# A nanobody against a Nostoc Nif11 domain: swaps at the interface

The surface this nanobody covers on its target, a Nif11 domain-containing protein from Nostoc, brings together part of a helix, a tryptophan on a strand, and a C-terminal loop with both polar and hydrophobic side chains. All structures and binding outcomes here come from computation, not measurement.

Target sequence: MDSKTLQQLQDEIQQKLLESVQNAGLDSVLEKYGVLDDKTLKVQWQCNLDPNEIKSGDAADEQGIVLMQRSWCVPCPSNGNPLGCNC

Starting nanobody: QVQLVESGGGLVQAGGSLRLSCAASGSGYRYLIMGWYRQAPGKQRELVAAINLYGLIYYADSVKGRFTISRDNAKNTVYLQMNSLKPGDTAVYYCNLEAQKGYVEYEYWGQGTQVTVSS

Structure prediction before any mutation:
């Protein structure tokens, strides 16, 4: 896979996952349990693209290409925003 | 680098309305969260309203039903329509952005615009 195609793949997956986290309404969940002002929820994810073929003879799973490692915090630790921020 | 242009503040009588605008300019940015904070003299800065790129909105309890936040993604501009203004809404209002370029996020603050609500 060439570097431009890989970058486009990374951008699209990042956009989809970040959209999902931002739209999940995690602030409302924290508010319901009374912790929005006290706690920060840190959501972390890593996306790997696995090789097309994985040999089973050595029993170890092969870690694929690391597409991204991201974090999102709710509320934002630097400004308190309940919609969150990168952390 | 992102530049912010805030406008729409001023002096208004109680019960009146103002509309704040904050236009962001910068090449290659997405504005993940746009919002408004305010700070009255002798008080801590407080979040008034925020809106993310996908339309999820937060309002402070003190402004619910009176203020409306919106954004125009084609213009990269966030708006705060402030209706039924009260003297307690008097503050400097600051635009705040969570902006993204590539995989890096940046926080930007406006210079602030004064809103004064008289009796």
């Amino acid at each position: 896979m060439d570097s431009k195609t890989l970058q486009q793949l990374q951008d699209e997956i990042q956009q989809k996952l970040l959209e999902s986290v931002q739209n999940a309404g995690l602030d409302s969940v924290l508010e319901k349990y009374g912790v929005l002002d006290d706690k920060t929820l840190k959501v972390q994810w890593q996306c790997n693209l696995d090789p097309n073929e994985i040999k089973s003879g050595d029993a170890a799973d092969e870690q694929g290409i690391v597409l991204m490692q991201r974090s999102w915090c709710v509320p934002c630790p630097s400004n308190g925003n309940p919609l969150g921020c990168n952390c | 680098q992102v530049q912010l242009v805030e406008s729409g503040g001023g002096l208004v009588q109680a019960g009146g309305s103002l509309r704040l605008s904050c236009a962001a300019s910068g090449s290659g940015y997405r504005y993940l969260i746009m919002g408004w904070y305010r700070q009255a003299p002798g008080k801590q800065r407080e979040l008034v309203a925020a809106i993310n790129l996908y339309g999820l909105i937060y309002y402070a309890d003190s402004v619910k039903g009176r203020f409306t936040i919106s954004r125009d993604n084609a213009k990269n501009t966030v708006y705060l329509q402030m209706n039924s203004l009260k003297p307690g809404d008097t503050a400097v209002y600051y635009c705040n952005l969570e902006a993204q370029k590539g995989y890096v996020e940046y926080e930007y603050w406006g210079q602030g615009t004064q809103v004064t609500v008289s009796s």

Residues are numbered sequentially along each chain, not by an antibody scheme. Swaps are always in the binder, and each mutant is built on and compared with the incumbent, the best design so far.

## Mutant 1: L32P+L56R+Q100E

Binder L32 (CDR1) rests on target W72, L56 (CDR2) lies against target L83, and Q100 (CDR3) grazes target L18 and R70. What happens when they become proline, arginine and glutamate?

Prediction: A predicted gain, and this mutant becomes the incumbent. R56 still meets target L83 and adds a salt bridge to D27 and a hydrogen bond to S28. E100 pairs with target R70, while P32 makes only glancing contact. Complementary charges probably help, though no swap is tested alone.

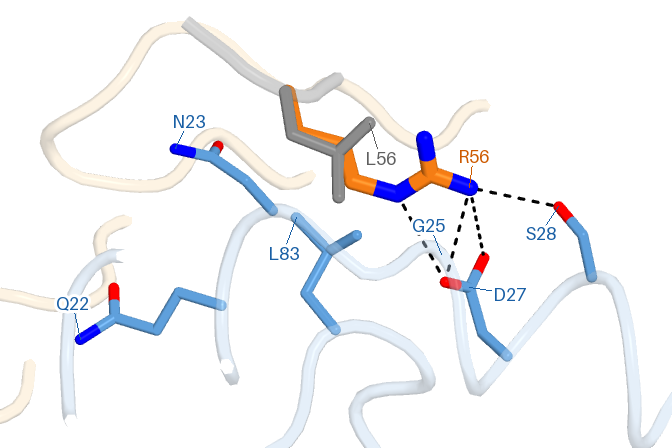
L56R beside target D27, S28 and L83, with the old side chain gray, the new one orange and target residues blue. Only one of the repeated predictions is pictured each time, with dashes for its possible hydrogen bonds; some don't hold up in repeat predictions, and the text doesn't count them.

## Mutant 2: A50E+G102I

Binder A50 (CDR2) sits against target L83, and G102 (CDR3) has no lasting contact. How do glutamate and isoleucine fare there?

Prediction: The mutant is predicted to bind far worse, with no reliable pose. A larger, charged side chain may fit poorly against the leucine, or the loop may need glycine's flexibility.

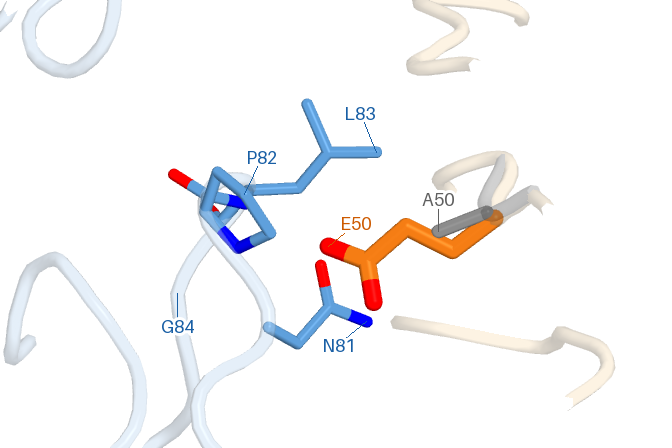
A50E overlaid on the incumbent's pose, near target N81, P82, L83 and G84.

## Mutant 3: N52R+L53F+Y103R

In CDR2, N52 hydrogen-bonds to the backbone of target Q22, which L53 only brushes. In CDR3, Y103 hydrogen-bonds to target D11 and leans on Q14. What do arginines at 52 and 103 and phenylalanine at 53 do?

Prediction: The calculation strongly disfavors them and settles on no dependable complex. Bulkier CDR2 residues could crowd the helix, and R103 could be repelled by target R70, but these remain guesses.

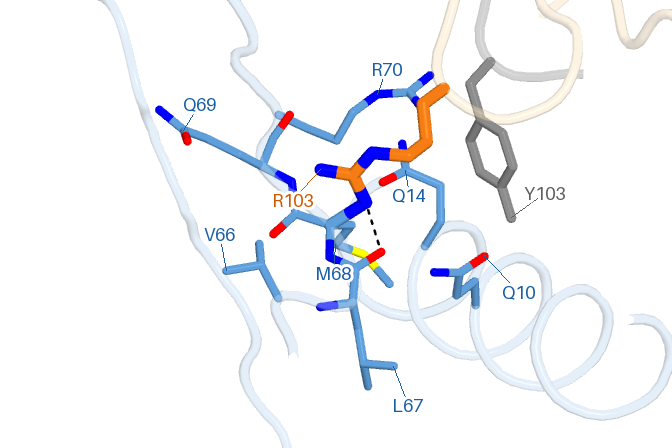
Y103R with target Q10, Q14, M68 and R70.

## Mutant 4: A50R+E98P

Binder A50 touches target L83, while E98 (CDR3) lies against target N86 and hydrogen-bonds to its side chain and backbone. What follows from arginine at 50 and proline at 98?

Prediction: A large predicted loss, and the binder's placement is uncertain. Proline cannot reproduce the glutamate's hydrogen bonds. Position 50 may also dislike long, charged residues of either sign, although both it has received came with another swap.

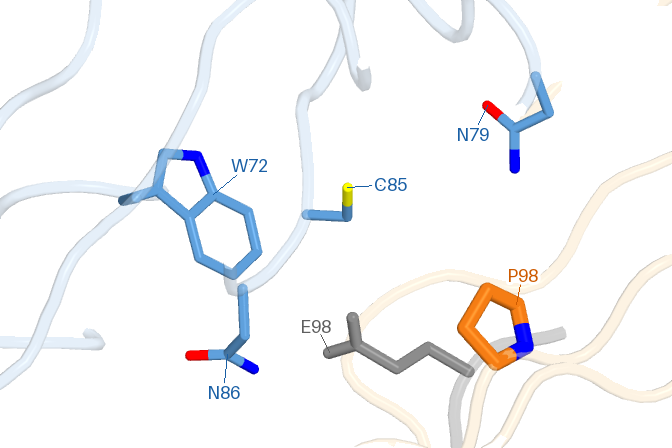
E98P overlaid on the incumbent's pose, near target W72, N79, C85 and N86.

## Mutant 5: Y58W

Binder Y58 (CDR2) lies against target P82 and L83. How does tryptophan compare?

Prediction: It comes out ahead in the prediction and joins the incumbent. W58 keeps the same partners, and binder Y103 picks up contact with target Q10. The credit belongs to this lone swap, whose broader ring probably covers the hydrophobic proline and leucine more fully.

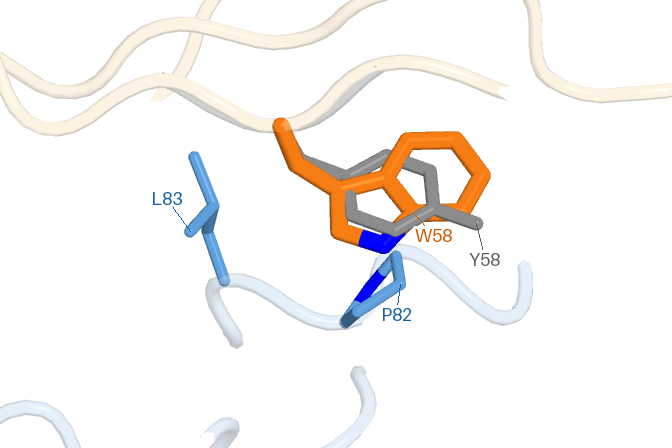
Y58W against target P82 and L83.

## Mutant 6: R30P+E107S

Binder R30 (CDR1) rests on target Q15, and E107 (CDR3) hydrogen-bonds to target S78 and N79. What is the effect of proline and serine in their places?

Prediction: The mutant falls far behind in the prediction. P30 has no stable partner, and S107 hardly reaches target N79. Binder E98 turns to target S78 and N79, giving up its hydrogen bonds to N86, and binder P32 leaves target W72. Shortening these side chains seems to unsettle their neighbors too.

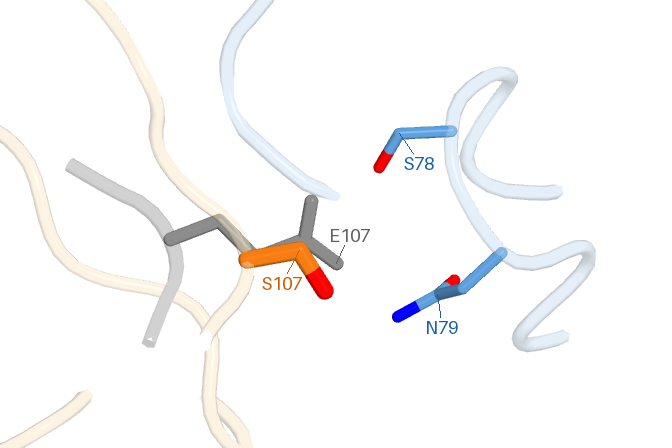
E107S beside target S78 and N79.

## Mutant 7: E98I+Y103R

In CDR3, E98 hydrogen-bonds to target N86, while Y103 bonds to the backbone of target Q10 and lies against Q10, Q14 and R70. How do isoleucine and arginine perform?

Prediction: They are heavily disfavored by the calculation, which yields no trustworthy pose. Isoleucine has no polar group to offer target N86, and arginine would bring a like charge near target R70. Either could be responsible.

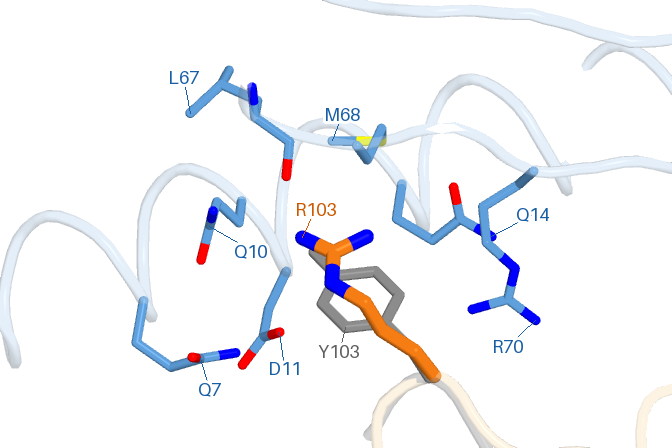
Y103R overlaid on the incumbent's pose, near target Q10, D11, Q14 and R70.

## Mutant 8: E105D

Binder E105 (CDR3) forms a salt bridge with target R70 and touches N86. What does shortening it to aspartate do?

Prediction: Predicted binding is about the same, so the incumbent stays. D105 preserves both contacts and adds a hydrogen bond to target N86. Either acid apparently reaches far enough, and an extra modelled bond need not bring a gain.

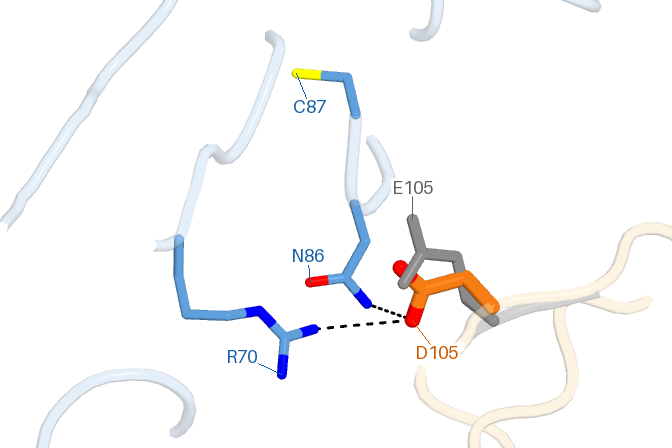
E105D with target R70, N86 and C87.

## Mutant 9: R56L+W58D

In CDR2, R56 bonds to target D27 and S28 and touches G25 and L83, while W58 covers target P82 and L83. What happens with leucine at 56 and aspartate at 58?

Prediction: Binding is predicted to be much worse, and no convincing pose emerges. Leucine cannot form the salt bridge, and a small acid is probably a poor cover for the hydrophobic patch.

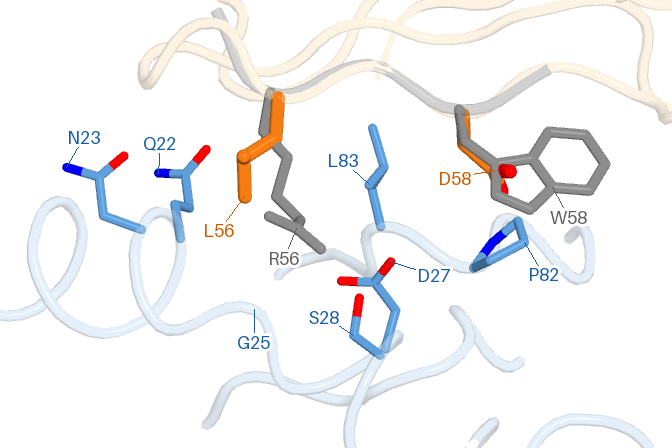
R56L+W58D overlaid on the incumbent's pose, near target D27, S28, P82 and L83.

## Mutant 10: Y103N

Binder Y103 (CDR3) contacts target Q10, Q14 and R70. How does a small amide compare with the ring?

Prediction: The two are roughly level in the calculation, and the incumbent is kept. N103 trades the tyrosine's contacts for a hydrogen bond to target R70, which suggests the ring is dispensable.

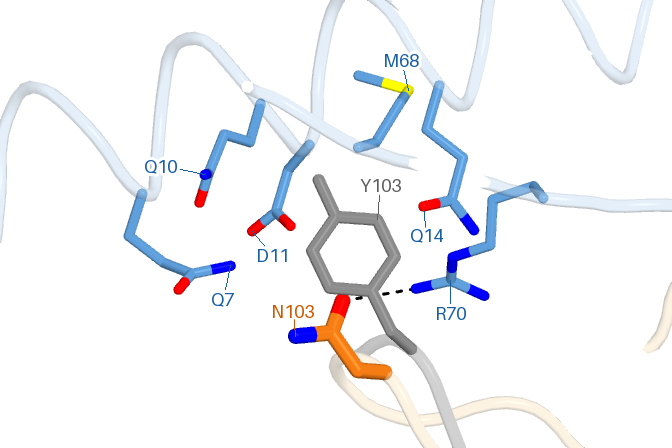
Y103N among target Q10, Q14, M68 and R70.

## Mutant 11: I33V+W58M+Y103H

Binder I33 (CDR1) touches target N81 and L83, W58 covers target P82 and L83, and Y103 meets target Q10, Q14 and R70. What comes of valine, methionine and histidine, respectively?

Prediction: The result is a large predicted loss. V33 touches target W72 and L83, M58 keeps the tryptophan's partners, and H103 only skims target Q10 and D11. Binder L47, in the framework, loses target N81. Since mutant 10 tolerates losing the tyrosine, thinner packing around target L83 is a plausible but unproven cause.

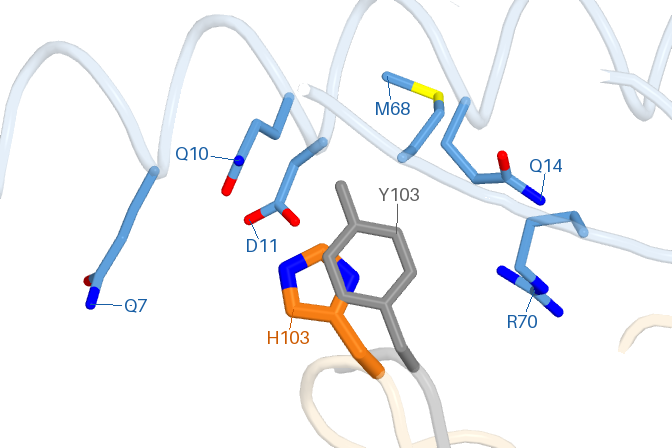
Y103H near target Q10, D11, Q14 and R70.

## Mutant 12: P32L+Y103L

Binder P32 (CDR1) sits on target W72, and Y103 (CDR3) lies against target Q10, Q14 and R70. What does leucine at both positions do?

Prediction: The pair comes out behind in the prediction. L32 still meets target W72, but L103 only grazes target D11, Q14 and R70, and binder N96 loses its hydrogen bond to target N79. Proline's rigidity may help hold CDR1 in shape, though the two effects cannot be separated.

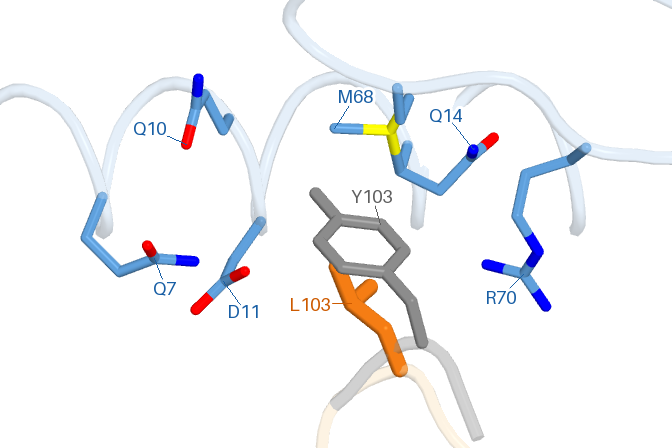
Y103L near target D11, Q14, M68 and R70.

## Mutant 13: Y54V+Y103L

Binder Y54 (CDR2) rests on helix residues E19, Q22 and N23 of the target, and Y103 on target Q10, Q14 and R70. How do valine at 54 and leucine at 103 fare?

Prediction: This mutant is predicted to bind far better and becomes the incumbent. V54 keeps the tyrosine's partners. L103 nestles against target Q14, M68 and R70, with a backbone hydrogen bond to R70. Binder R30 gains a salt bridge to target D11, and the backbone of binder L53 bonds to target Q22.

The compact valine may let the binder settle more snugly on the helix. Y103L also appears in mutant 12, so its value may depend on the swaps around it.

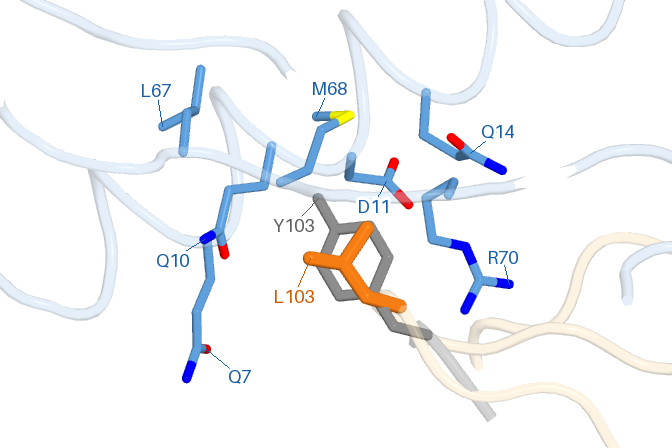
Y103L with target Q14, L67, M68 and R70.

## Mutant 14: P32R+E100N

Binder P32 (CDR1) now touches target L18 and W72, and its backbone bonds to Q22. E100 (CDR3) pairs with target R70 and hydrogen-bonds to Q14 and N86. What do arginine at 32 and asparagine at 100 change?

Prediction: The calculation disfavors them by a wide margin. R32 keeps target L18 and bonds to N86 but leaves W72 and Q22, while N100 scarcely reaches target Q14. Removing an acid and adding a base near target R70 probably spoils the charge match.

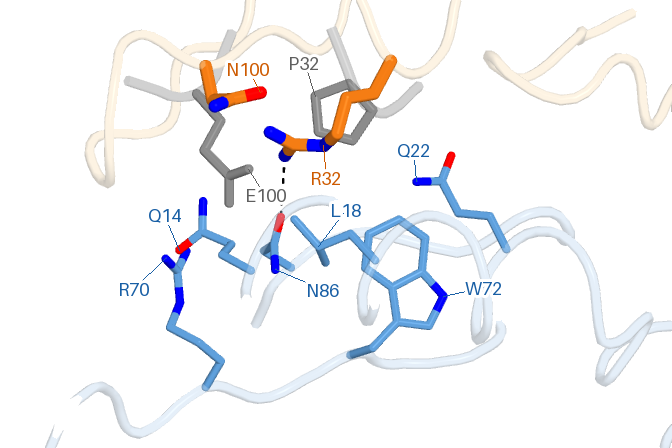
P32R+E100N among target Q14, L18, Q22, R70, W72 and N86.

## Mutant 15: V54Y+R56L+L103Y

Binder V54 rests on target E19, Q22 and N23, R56 bonds to target D27 and S28, and L103 sits against target Q14, M68 and R70. What happens if all three revert to their starting residues?

Prediction: The reversion lands far behind in the prediction. Y54 now meets target D11, L56 touches target L18 and L83, and Y103 lies on target I65, M68 and R70. Binder R30 moves from target Q15 to Q7. These changed partners suggest that the binder has slid along the helix.

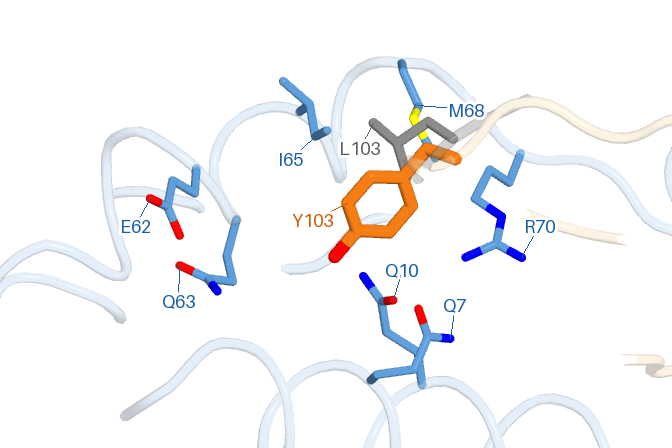
L103Y near target I65, M68 and R70, with the old binder overlaid on the new pose.

## Mutant 16: V54Y+R56L

Binder V54 lies on the target helix, and R56 reaches target D27 and S28. What if only these CDR2 positions revert?

Prediction: Again there is a large predicted loss. Y54 moves to target D11, L56 touches target L18, Q22 and L83, and binder R30 shifts to target Q7. The CDR2 swaps therefore suffice even with L103 retained. Without the arginine's anchor, the bulky tyrosine may push the binder out of register.

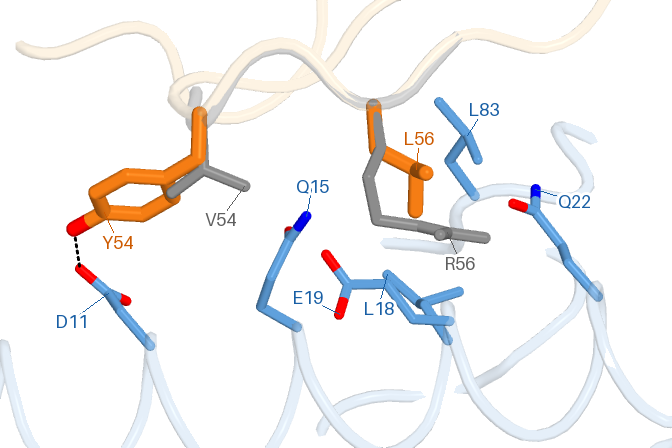
V54Y+R56L near target D11, L18, Q22 and L83, with the old binder overlaid on the new pose.

## Mutant 17: E98S+G102E

In CDR3, E98 hydrogen-bonds to target N86, and G102 just brushes target D11. How do serine at 98 and glutamate at 102 compare?

Prediction: The mutant is predicted to bind worse. S98 has no persistent contact, E102 only grazes target Q7, and framework residue Y37 of the binder loses target N79. Serine is probably too short to hold the target loop, though E102 may contribute.

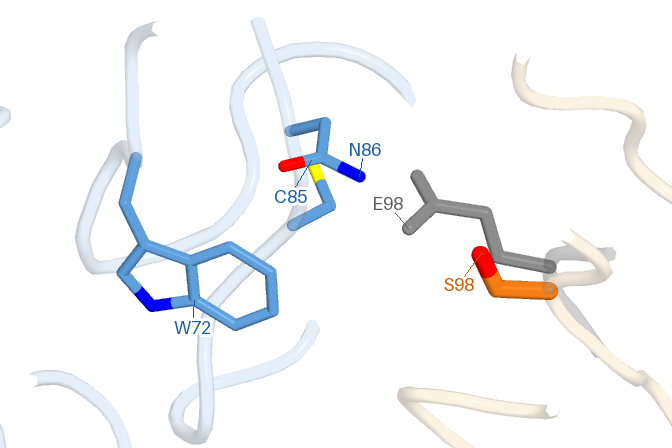
E98S near target W72, C85 and N86.

## What this target wants from a binder

The best design is mutant 13, which carries L32P+Y54V+L56R+Y58W+Q100E+Y103L. It has a confidently modelled interface and is predicted to bind far better than the start.

Final sequence: QVQLVESGGGLVQAGGSLRLSCAASGSGYRYPIMGWYRQAPGKQRELVAAINLVGRIWYADSVKGRFTISRDNAKNTVYLQMNSLKPGDTAVYYCNLEAEKGLVEYEYWGQGTQVTVSS

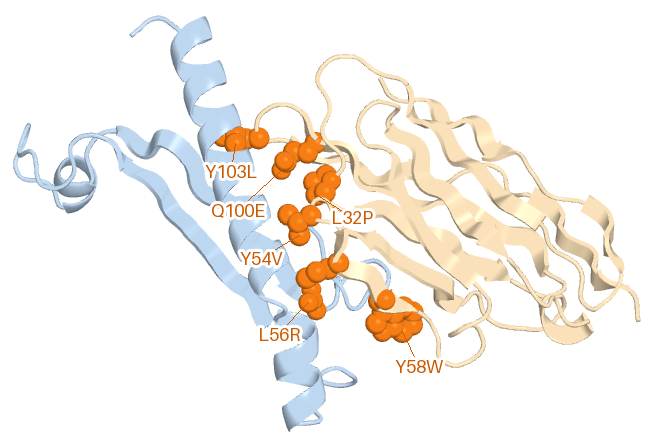
The final complex, with the target pale blue, the binder pale orange and side chains that differ from the start as orange spheres.

Around target P82 and L83, the predictions favor hydrophobic cover from binder I33, L47, a small A50 and a large aromatic at 58. Tryptophan there is the only gain traced to a single swap.

Along the target helix, they favor binder P32 against L18 and W72, N52 bonding to Q22, and a compact V54. Binder arginines at 30 and 56 pair with target D11 and D27.

In CDR3, they favor acids at 100 and 105 facing target R70, with either glutamate or aspartate at 105. Binder E98 bonds to target N86, while Y37, N96 and E107 bond to target N79. Position 103 tolerates asparagine in place of tyrosine, and leucine is favored there in the company of V54.

The calculations argue against charged residues at binder 50 or 58, arginine at 32 or 103, leucine at 56, and giving up the glutamates at 98, 100 or 107. Each of these warnings comes from combined swaps, so none is established for a position alone.